Biochemist: What is the target, and where does the binder sit?

Structural biologist: It is prefoldin subunit alpha from a Candidatus Woesearchaeota archaeon. A 66-residue minibinder lies against two of its helices and the neighbouring strands and loop. Every structure and binding effect here is a computed prediction, with no measurement behind it.

Biochemist: The target sequence is: MAKKEEDTKKAQELQQKYMQLQMFNQQLQQLQKQLETIQNQSAEIQTILLALDDIAKTEIGKEMLVPLSSGIFVRAEIKDNKKLKVNVGSNTIVEKNVQETKALLDRQILELNKLNEDLTSQYSKITAEAEKVQAEVQKMSA

The starting binder, our first parent, is: SSSYSVDISGLSPTAQRLFARRRRRLRERGLSEEEVEDRLLAMRLVLRYFSDEEAVDFIRRYIDRL

Predicted starting complex, target first:
Amino acid sequence: MAKKEEDTKKAQELQQKYMQLQMFNQQLQQLQKQLETIQNQSAEIQTILLALDDIAKTEIGKEMLVPLSSGIFVRAEIKDNKKLKVNVGSNTIVEKNVQETKALLDRQILELNKLNEDLTSQYSKITAEAEKVQAEVQKMSA
Amino acid sequence: SSSYSVDISGLSPTAQRLFARRRRRLRERGLSEEEVEDRLLAMRLVLRYFSDEEAVDFIRRYIDRL
């Protein structure tokens, strides 16, 4: 075999492996962003679940601060600690009691946990594949 | 007490079809209409934090595993 032809095939193979590594890196970055979204949503829901327990025990008329945006609040009073208003999308509001609301949030957590498990598995598989390709590139470059 | 249907009109046509399929599969399991809509609501609430492409992918993965 001519040395020039072998060097050309090696260069083409290396270019394909670098493109593959770039694709894996983009996939891993997207997965990381998705995992962060899931983890942040899960943490928010856990905070809400604790707040629901507190609301169920709170006296009617107790003063609270309701946020308008970051750092700005309005004073308000609790009028009902048994029936909650839940937005189900497109400004459609349904009424649920505290226990029904907790059940909904628990279902949300179950969905998030399933997603987290699936995305974590994908991340591990892509990472392992990227490590194999990286090792091949290092071997070819030595 | 009061029955409702989860509003999916803001989702893409693809996501709406996948939600309808999920609703049908839950009914086939014998869940009450309230239980079906509560499960769809939980899924709809999770999806509001994702792009349409991500939401479609998420629904497909969940449906295919059931």

Does A42V/F50Y/E54H strengthen its hold?

Structural biologist: No, predicted binding weakens. In binder helix 2, Val42 reaches target Leu104 and Glu111 as well as alanine's partners, Arg107 and Gln108. But loop residue Tyr50 leaves target Thr37 and Ile38 for Gln34 and Leu115, and His54 in helix 3 loses glutamate's hydrogen bond to target Gln34. Those losses may outweigh the gains.

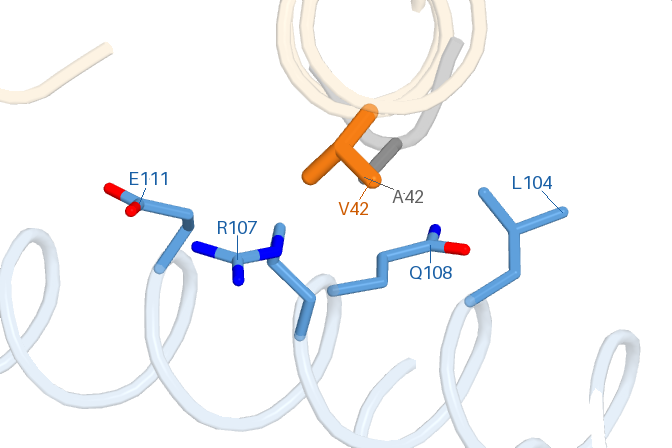
A42V, with the old side chain gray, the new one orange, and target Leu104, Arg107, Gln108 and Glu111 blue. Each close-up shows one of several predicted models, with close polar atoms joined by dashes; a bond that most other predictions lack is treated as absent in the text.

Biochemist: Is L45W/V46I worse than the parent?

Structural biologist: No, it is predicted to be far better and becomes the parent. In helix 2, Leu45 lay against target Leu104 and Gln108. Trp45 spans target Ile45, Leu105 and Gln108 and hydrogen-bonds to the Asn87 backbone, plausibly because indole offers both a broad surface and an NH donor. Ile46 keeps valine's contact with target Leu112. The pose shifts, and binder Asp7 pairs backbones with target Val88.

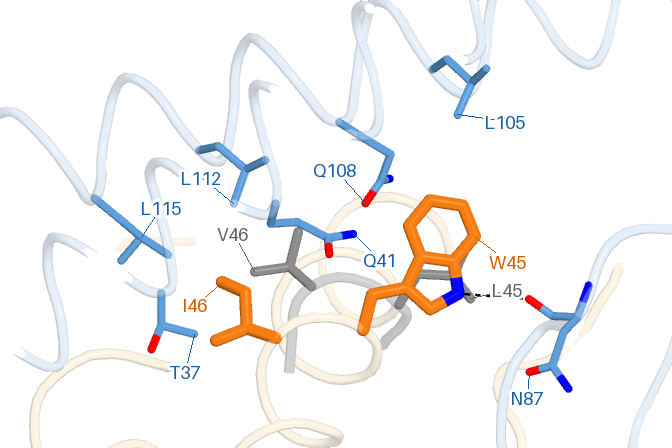
L45W/V46I near target Asn87, Leu105, Gln108 and Leu112.

Biochemist: Is S1N/E54Y/R65L harmful or helpful?

Structural biologist: Very harmful, in the model. Binder residue 1 remains peripheral. Tyr54 gives up glutamate's salt bridge to target Lys33, and near the C-terminus Leu65 trades arginine's bridge to target Asp118 for contact with Leu115. The lost charge pairing may contribute.

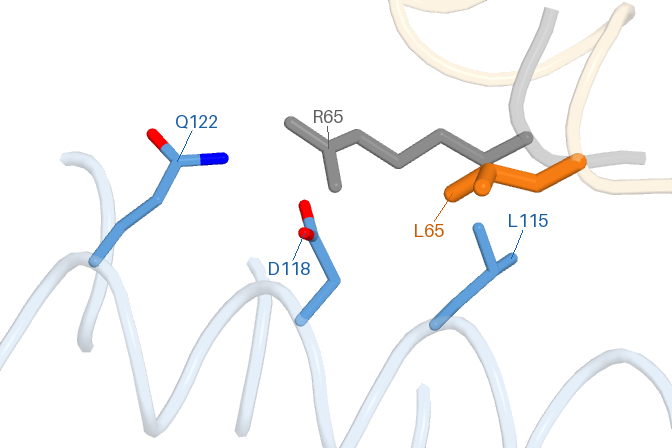
R65L near target Leu115, Asp118 and Gln122.

Biochemist: Does V6A/Y49P tighten binding?

Structural biologist: No, predicted binding gets much weaker. Binder residue 6 only grazes target Val88 either way. Pro49 still meets target Thr37 but loses tyrosine's hydrogen bond to target Glu44. Lacking a backbone NH, proline may also distort helix 2.

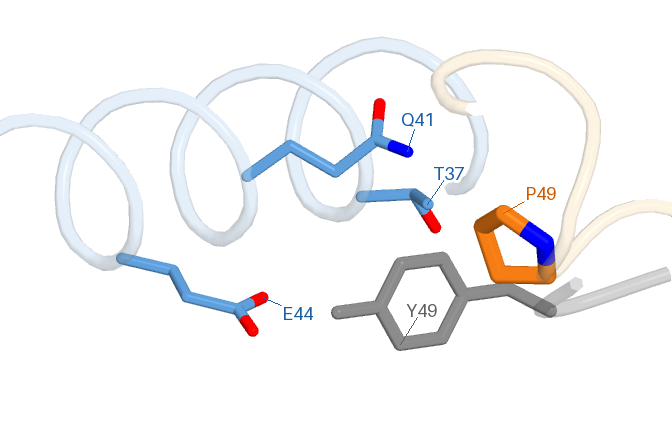
Y49P near target Thr37, Gln41 and Glu44.

Biochemist: Does E34R/R39D/W45F bind worse than the parent?

Structural biologist: Yes, far worse by prediction, and the model cannot place the binder reliably. All three sit in helix 2. Arg34 reverses the charge that paired with target Arg107, Asp39 reverses a positive charge near target Lys114, and Phe45 lacks tryptophan's donor for the target backbone. Blame cannot be divided.

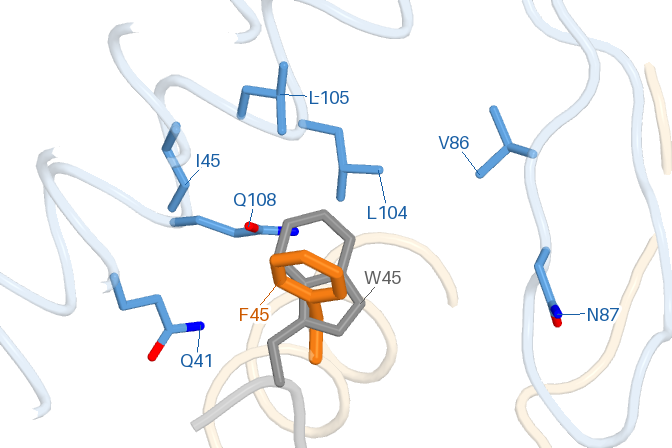
W45F near target Ile45, Asn87, Leu105 and Gln108.

Biochemist: Does S2P/S5R/R44W harm or help the complex?

Structural biologist: It is predicted to help, and becomes the parent. Pro2 loses serine's backbone hydrogen bonds to target Lys96 and Glu100, while residue 5 stays marginal. In helix 2, Arg44 touched target Gly89 and hydrogen-bonded to Ser90; Trp44 rests against both. A flat ring may suit that loop, which also forms new backbone bonds with binder Asp7, but no edit is tested alone.

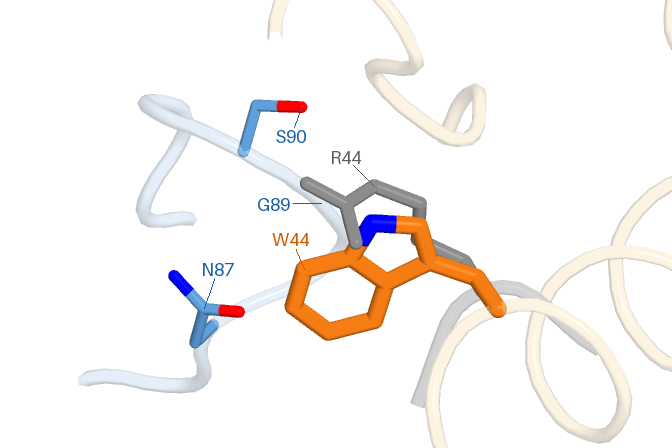
R44W near target Asn87, Gly89 and Ser90.

Biochemist: Does R39I/F58L strengthen binding?

Structural biologist: No, predicted binding stays roughly level, so the parent stands. Ile39 leans on target Arg107, shedding both arginine's salt bridge to Glu111 and its like-charge neighbour Lys114, changes that may cancel. In helix 3, Leu58 only brushes target Gln34 and Leu119, where phenylalanine made firmer contact.

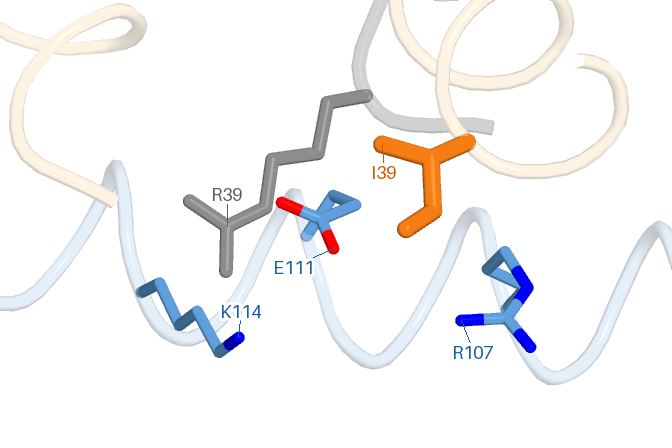
R39I near target Arg107, Glu111 and Lys114.

Biochemist: Is I8L/D38A a poorer binder than the parent?

Structural biologist: Yes, it is predicted to be worse. Binder loop residue 8 hardly reaches target Ser90 in either form. In helix 2, Ala38 loses aspartate's salt bridge to target Arg107 and the backbone hydrogen bond to Gln108, which seems the likelier cause.

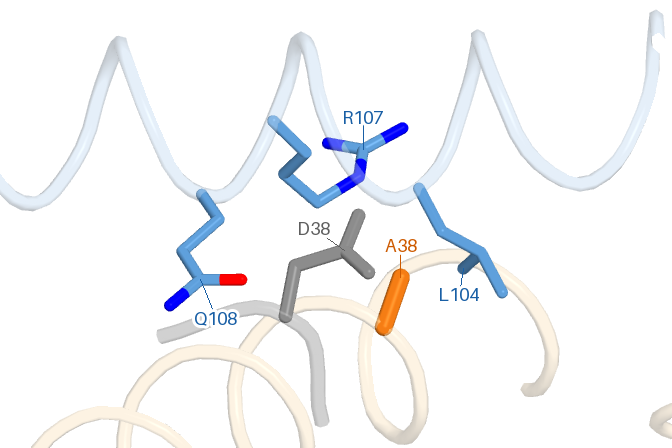
D38A near target Leu104, Arg107 and Gln108.

Biochemist: Is Y49W/L66R harmful or helpful?

Structural biologist: Harmful, the model says. Trp49 touches target Thr37 just as tyrosine did. The binder's terminal Leu66 rested on target Leu115 and Asp118, whereas Arg66 merely skims Asp118 and forms no salt bridge. Losing that nonpolar cover may be the cost.

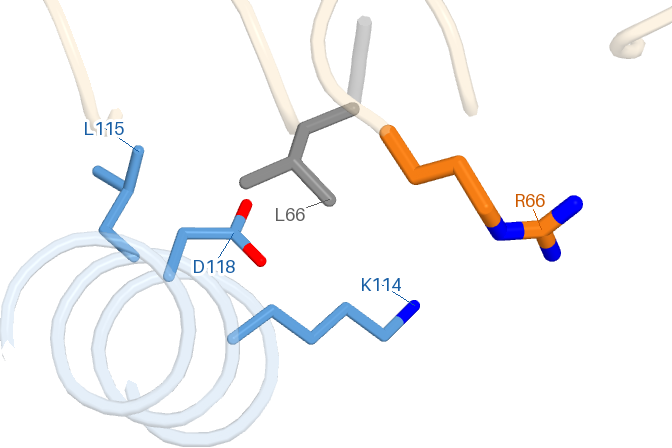
L66R near target Lys114, Leu115 and Asp118.

Biochemist: Does L11A/E34T/E54A improve the hold?

Structural biologist: No, predicted binding is about unchanged, and the parent stays. Binder residues 11 and 54 have little target contact before or after. Thr34 gives up glutamate's salt bridge to target Arg107, so that pair seems dispensable here, perhaps because binder Asp38 also serves the arginine.

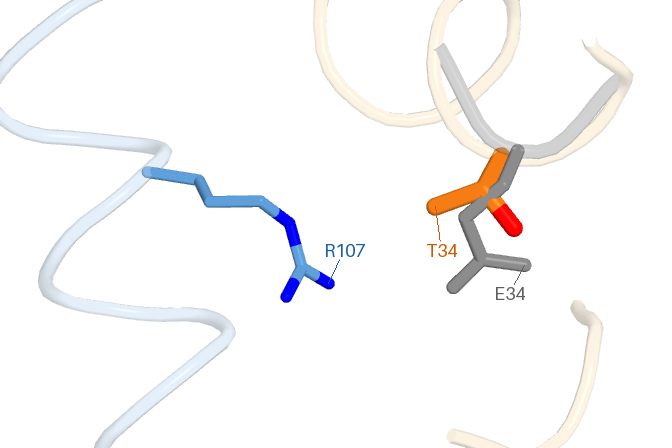
E34T near target Arg107.

Biochemist: Is V6E/I46A worse than the parent?

Structural biologist: Yes, far worse by prediction, with no trustworthy docked arrangement. Binder Ile46 sat among target Thr37, Ile38, Gln41 and Leu112, and alanine probably leaves a gap there. Glu6 also puts a charge near the target's nonpolar Val88.

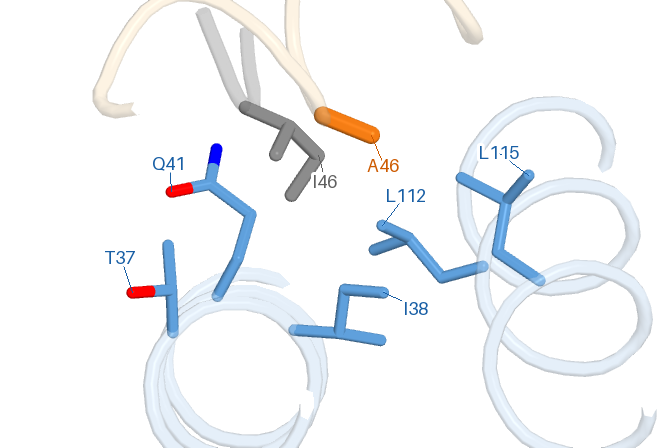
I46A near target Thr37, Ile38, Gln41 and Leu112.

Biochemist: Is D7E/L11A/R61E harmful or helpful?

Structural biologist: Strongly harmful, as modelled. Binder Asp7 anchors the target loop from Val88 to Thr92. Glu7 keeps the backbone pairing but loses hydrogen bonds to Asn91 and Thr92, probably because it is too long. In helix 3, Glu61 loses arginine's hydrogen bond to target Gln34. The peripheral L11A was tolerated earlier.

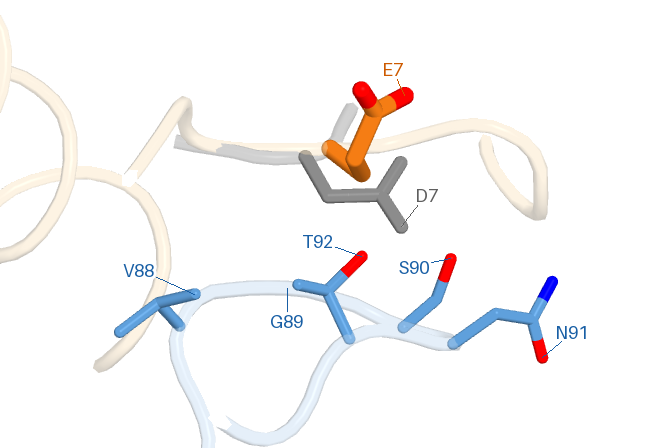
D7E near target Val88, Ser90, Asn91 and Thr92.

Biochemist: Does L11I/I46V strengthen binding?

Structural biologist: No, predicted binding is about the same, and the parent remains. Binder residue 11 stays at the fringe. Val46 keeps target Thr37 and Ile38 while releasing Gln41 and Leu112, so either branched hydrophobe seems adequate. That suggests Trp45 supplied most of the gain from L45W/V46I.

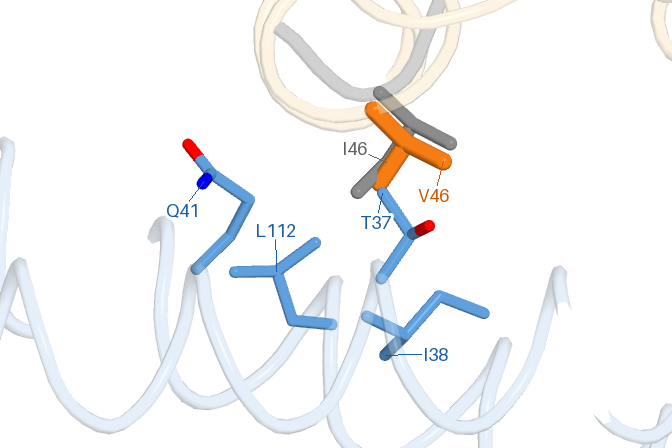
I46V near target Thr37, Ile38, Gln41 and Leu112.

Biochemist: Does D38K/F58S fall below the parent?

Structural biologist: Yes, far below in predicted binding. Binder Lys38 replaces the salt bridge to target Arg107 with a like charge and little contact. Ser58 loses phenylalanine's packing against target Gln34 and Leu119. Leucine was tolerated there, so serine may be too small or too polar.

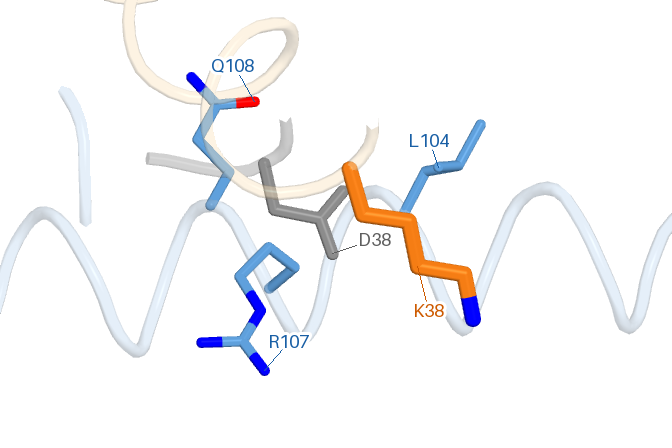
D38K near target Leu104, Arg107 and Gln108.

Biochemist: Does D7E/R39L harm or help?

Structural biologist: It does considerable harm in the prediction. Binder Glu7 again loses the hydrogen bonds to target Asn91 and Thr92. Leu39 touches target Arg107 and Glu111 without arginine's salt bridge. Since isoleucine was tolerated at 39, suspicion falls on Glu7.

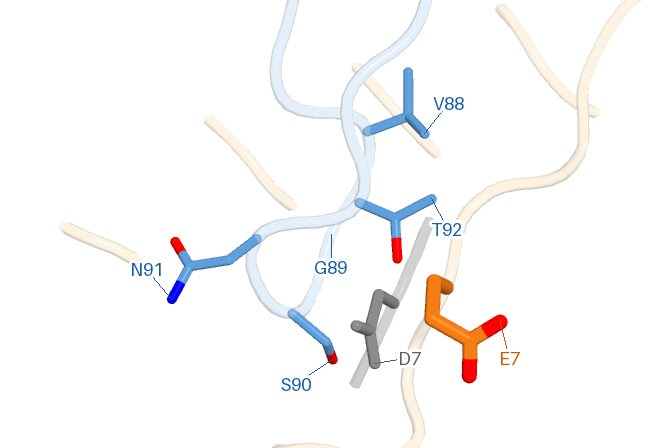
D7E near target Gly89, Ser90, Asn91 and Thr92.

Biochemist: Does E34S/I46N give a firmer hold?

Structural biologist: No, predicted binding is much weaker. Binder Ser34 loses the bridge to target Arg107, but so did the tolerated threonine. Asn46 hydrogen-bonds to target Gln108 and keeps Leu112, yet abandons Thr37, Ile38 and Gln41. A polar amide probably suits this partly greasy patch poorly.

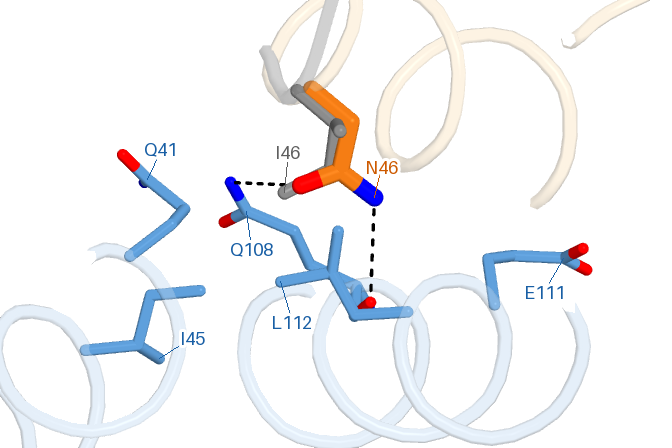
I46N near target Gln41, Gln108 and Leu112, with the old binder laid onto the new pose.

Biochemist: Is I8V/A42T/F50K worse than the parent?

Structural biologist: Yes, far worse in the model. Binder residue 8 stays marginal. Thr42 adds contact with target Leu112 and a hydrogen bond to Glu111, but loses alanine's backbone bond to Gln108. Lys50 swaps phenylalanine's packing on target Gln34 and Thr37 for a hydrogen bond to Thr37. The new polar bonds apparently cannot repay the losses.

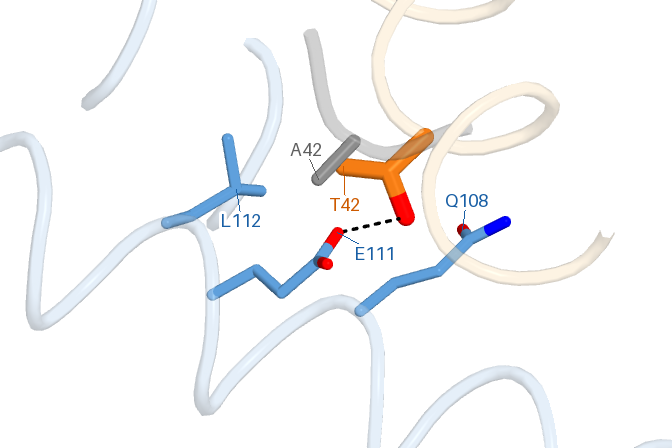
A42T near target Gln108, Glu111 and Leu112.

Biochemist: Is D38E/W45N/I46E harmful or helpful?

Structural biologist: Very harmful, by prediction. Binder Glu38 preserves the bridge to target Arg107, though not the backbone bond to Gln108. Asn45 replaces tryptophan's packing on target Gln41 and Ile45 with a backbone hydrogen bond to Gln41. Glu46 leaves target Thr37 and Ile38 and sets a charge against Leu112. Turning this central pair polar probably dominates.

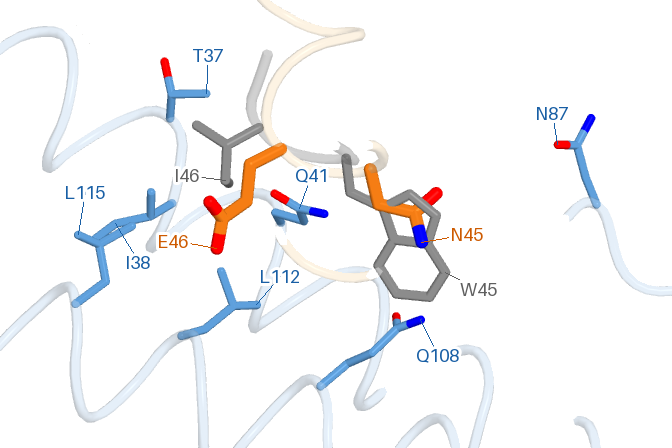
W45N and I46E near target Thr37, Ile38, Gln41 and Leu112.

Biochemist: Does S9A/E54K strengthen binding?

Structural biologist: No, predicted binding drops sharply. In the binder's loop, Ala9 loses the backbone hydrogen bond that serine made with target Ser90. Residue 54 has no stable partner either way, although binder Glu34 and Asp38 both lose their bridges to target Arg107. The edited residues' own contacts hardly explain so large a fall.

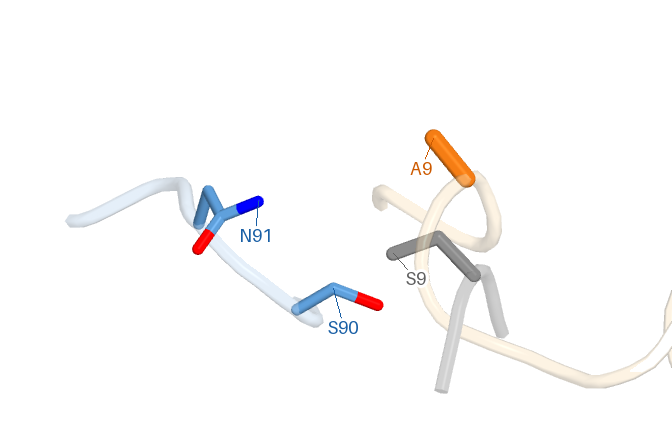
S9A near target Ser90 and Asn91.

Biochemist: Which design is best overall?

Structural biologist: The one carrying L45W/V46I and S2P/S5R/R44W. It is predicted to bind far better than the start, with a confidently modelled interface.

Its sequence is: SPSYRVDISGLSPTAQRLFARRRRRLRERGLSEEEVEDRLLAMWWILRYFSDEEAVDFIRRYIDRL

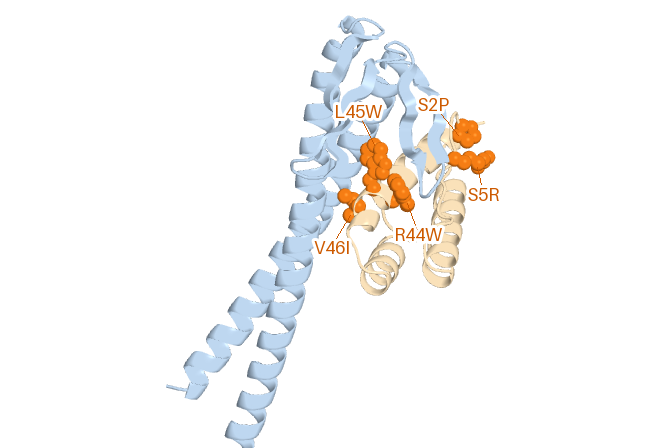
The final complex, with the target pale blue, the binder pale orange, and side chains that differ from the start as orange spheres.

Biochemist: What does this target want from a binder?

Structural biologist: The predictions favor a hydrophobic centre on helix 2: Trp45 against target Gln41 and Ile45, isoleucine or valine at 46 against target Thr37 and Ile38, and Trp44 over target Gly89 and Ser90. They favor a short Asp7, with Ser9, to hydrogen-bond along that target loop, and Asp38 opposite target Arg107. Around these, the best design keeps a small Ala42, an aromatic Phe50, a sizeable hydrophobe at 58, and Arg65 and Leu66 against target Asp118 and Leu115.

Binder positions 11, 34, 39 and 54 accept some substitutions. The predictions argue against polar residues at 45 or 46, alanine at 46, glutamate at 7, proline at 49 and loss of the acid at 38. Because every round combines edits, each preference remains an inference.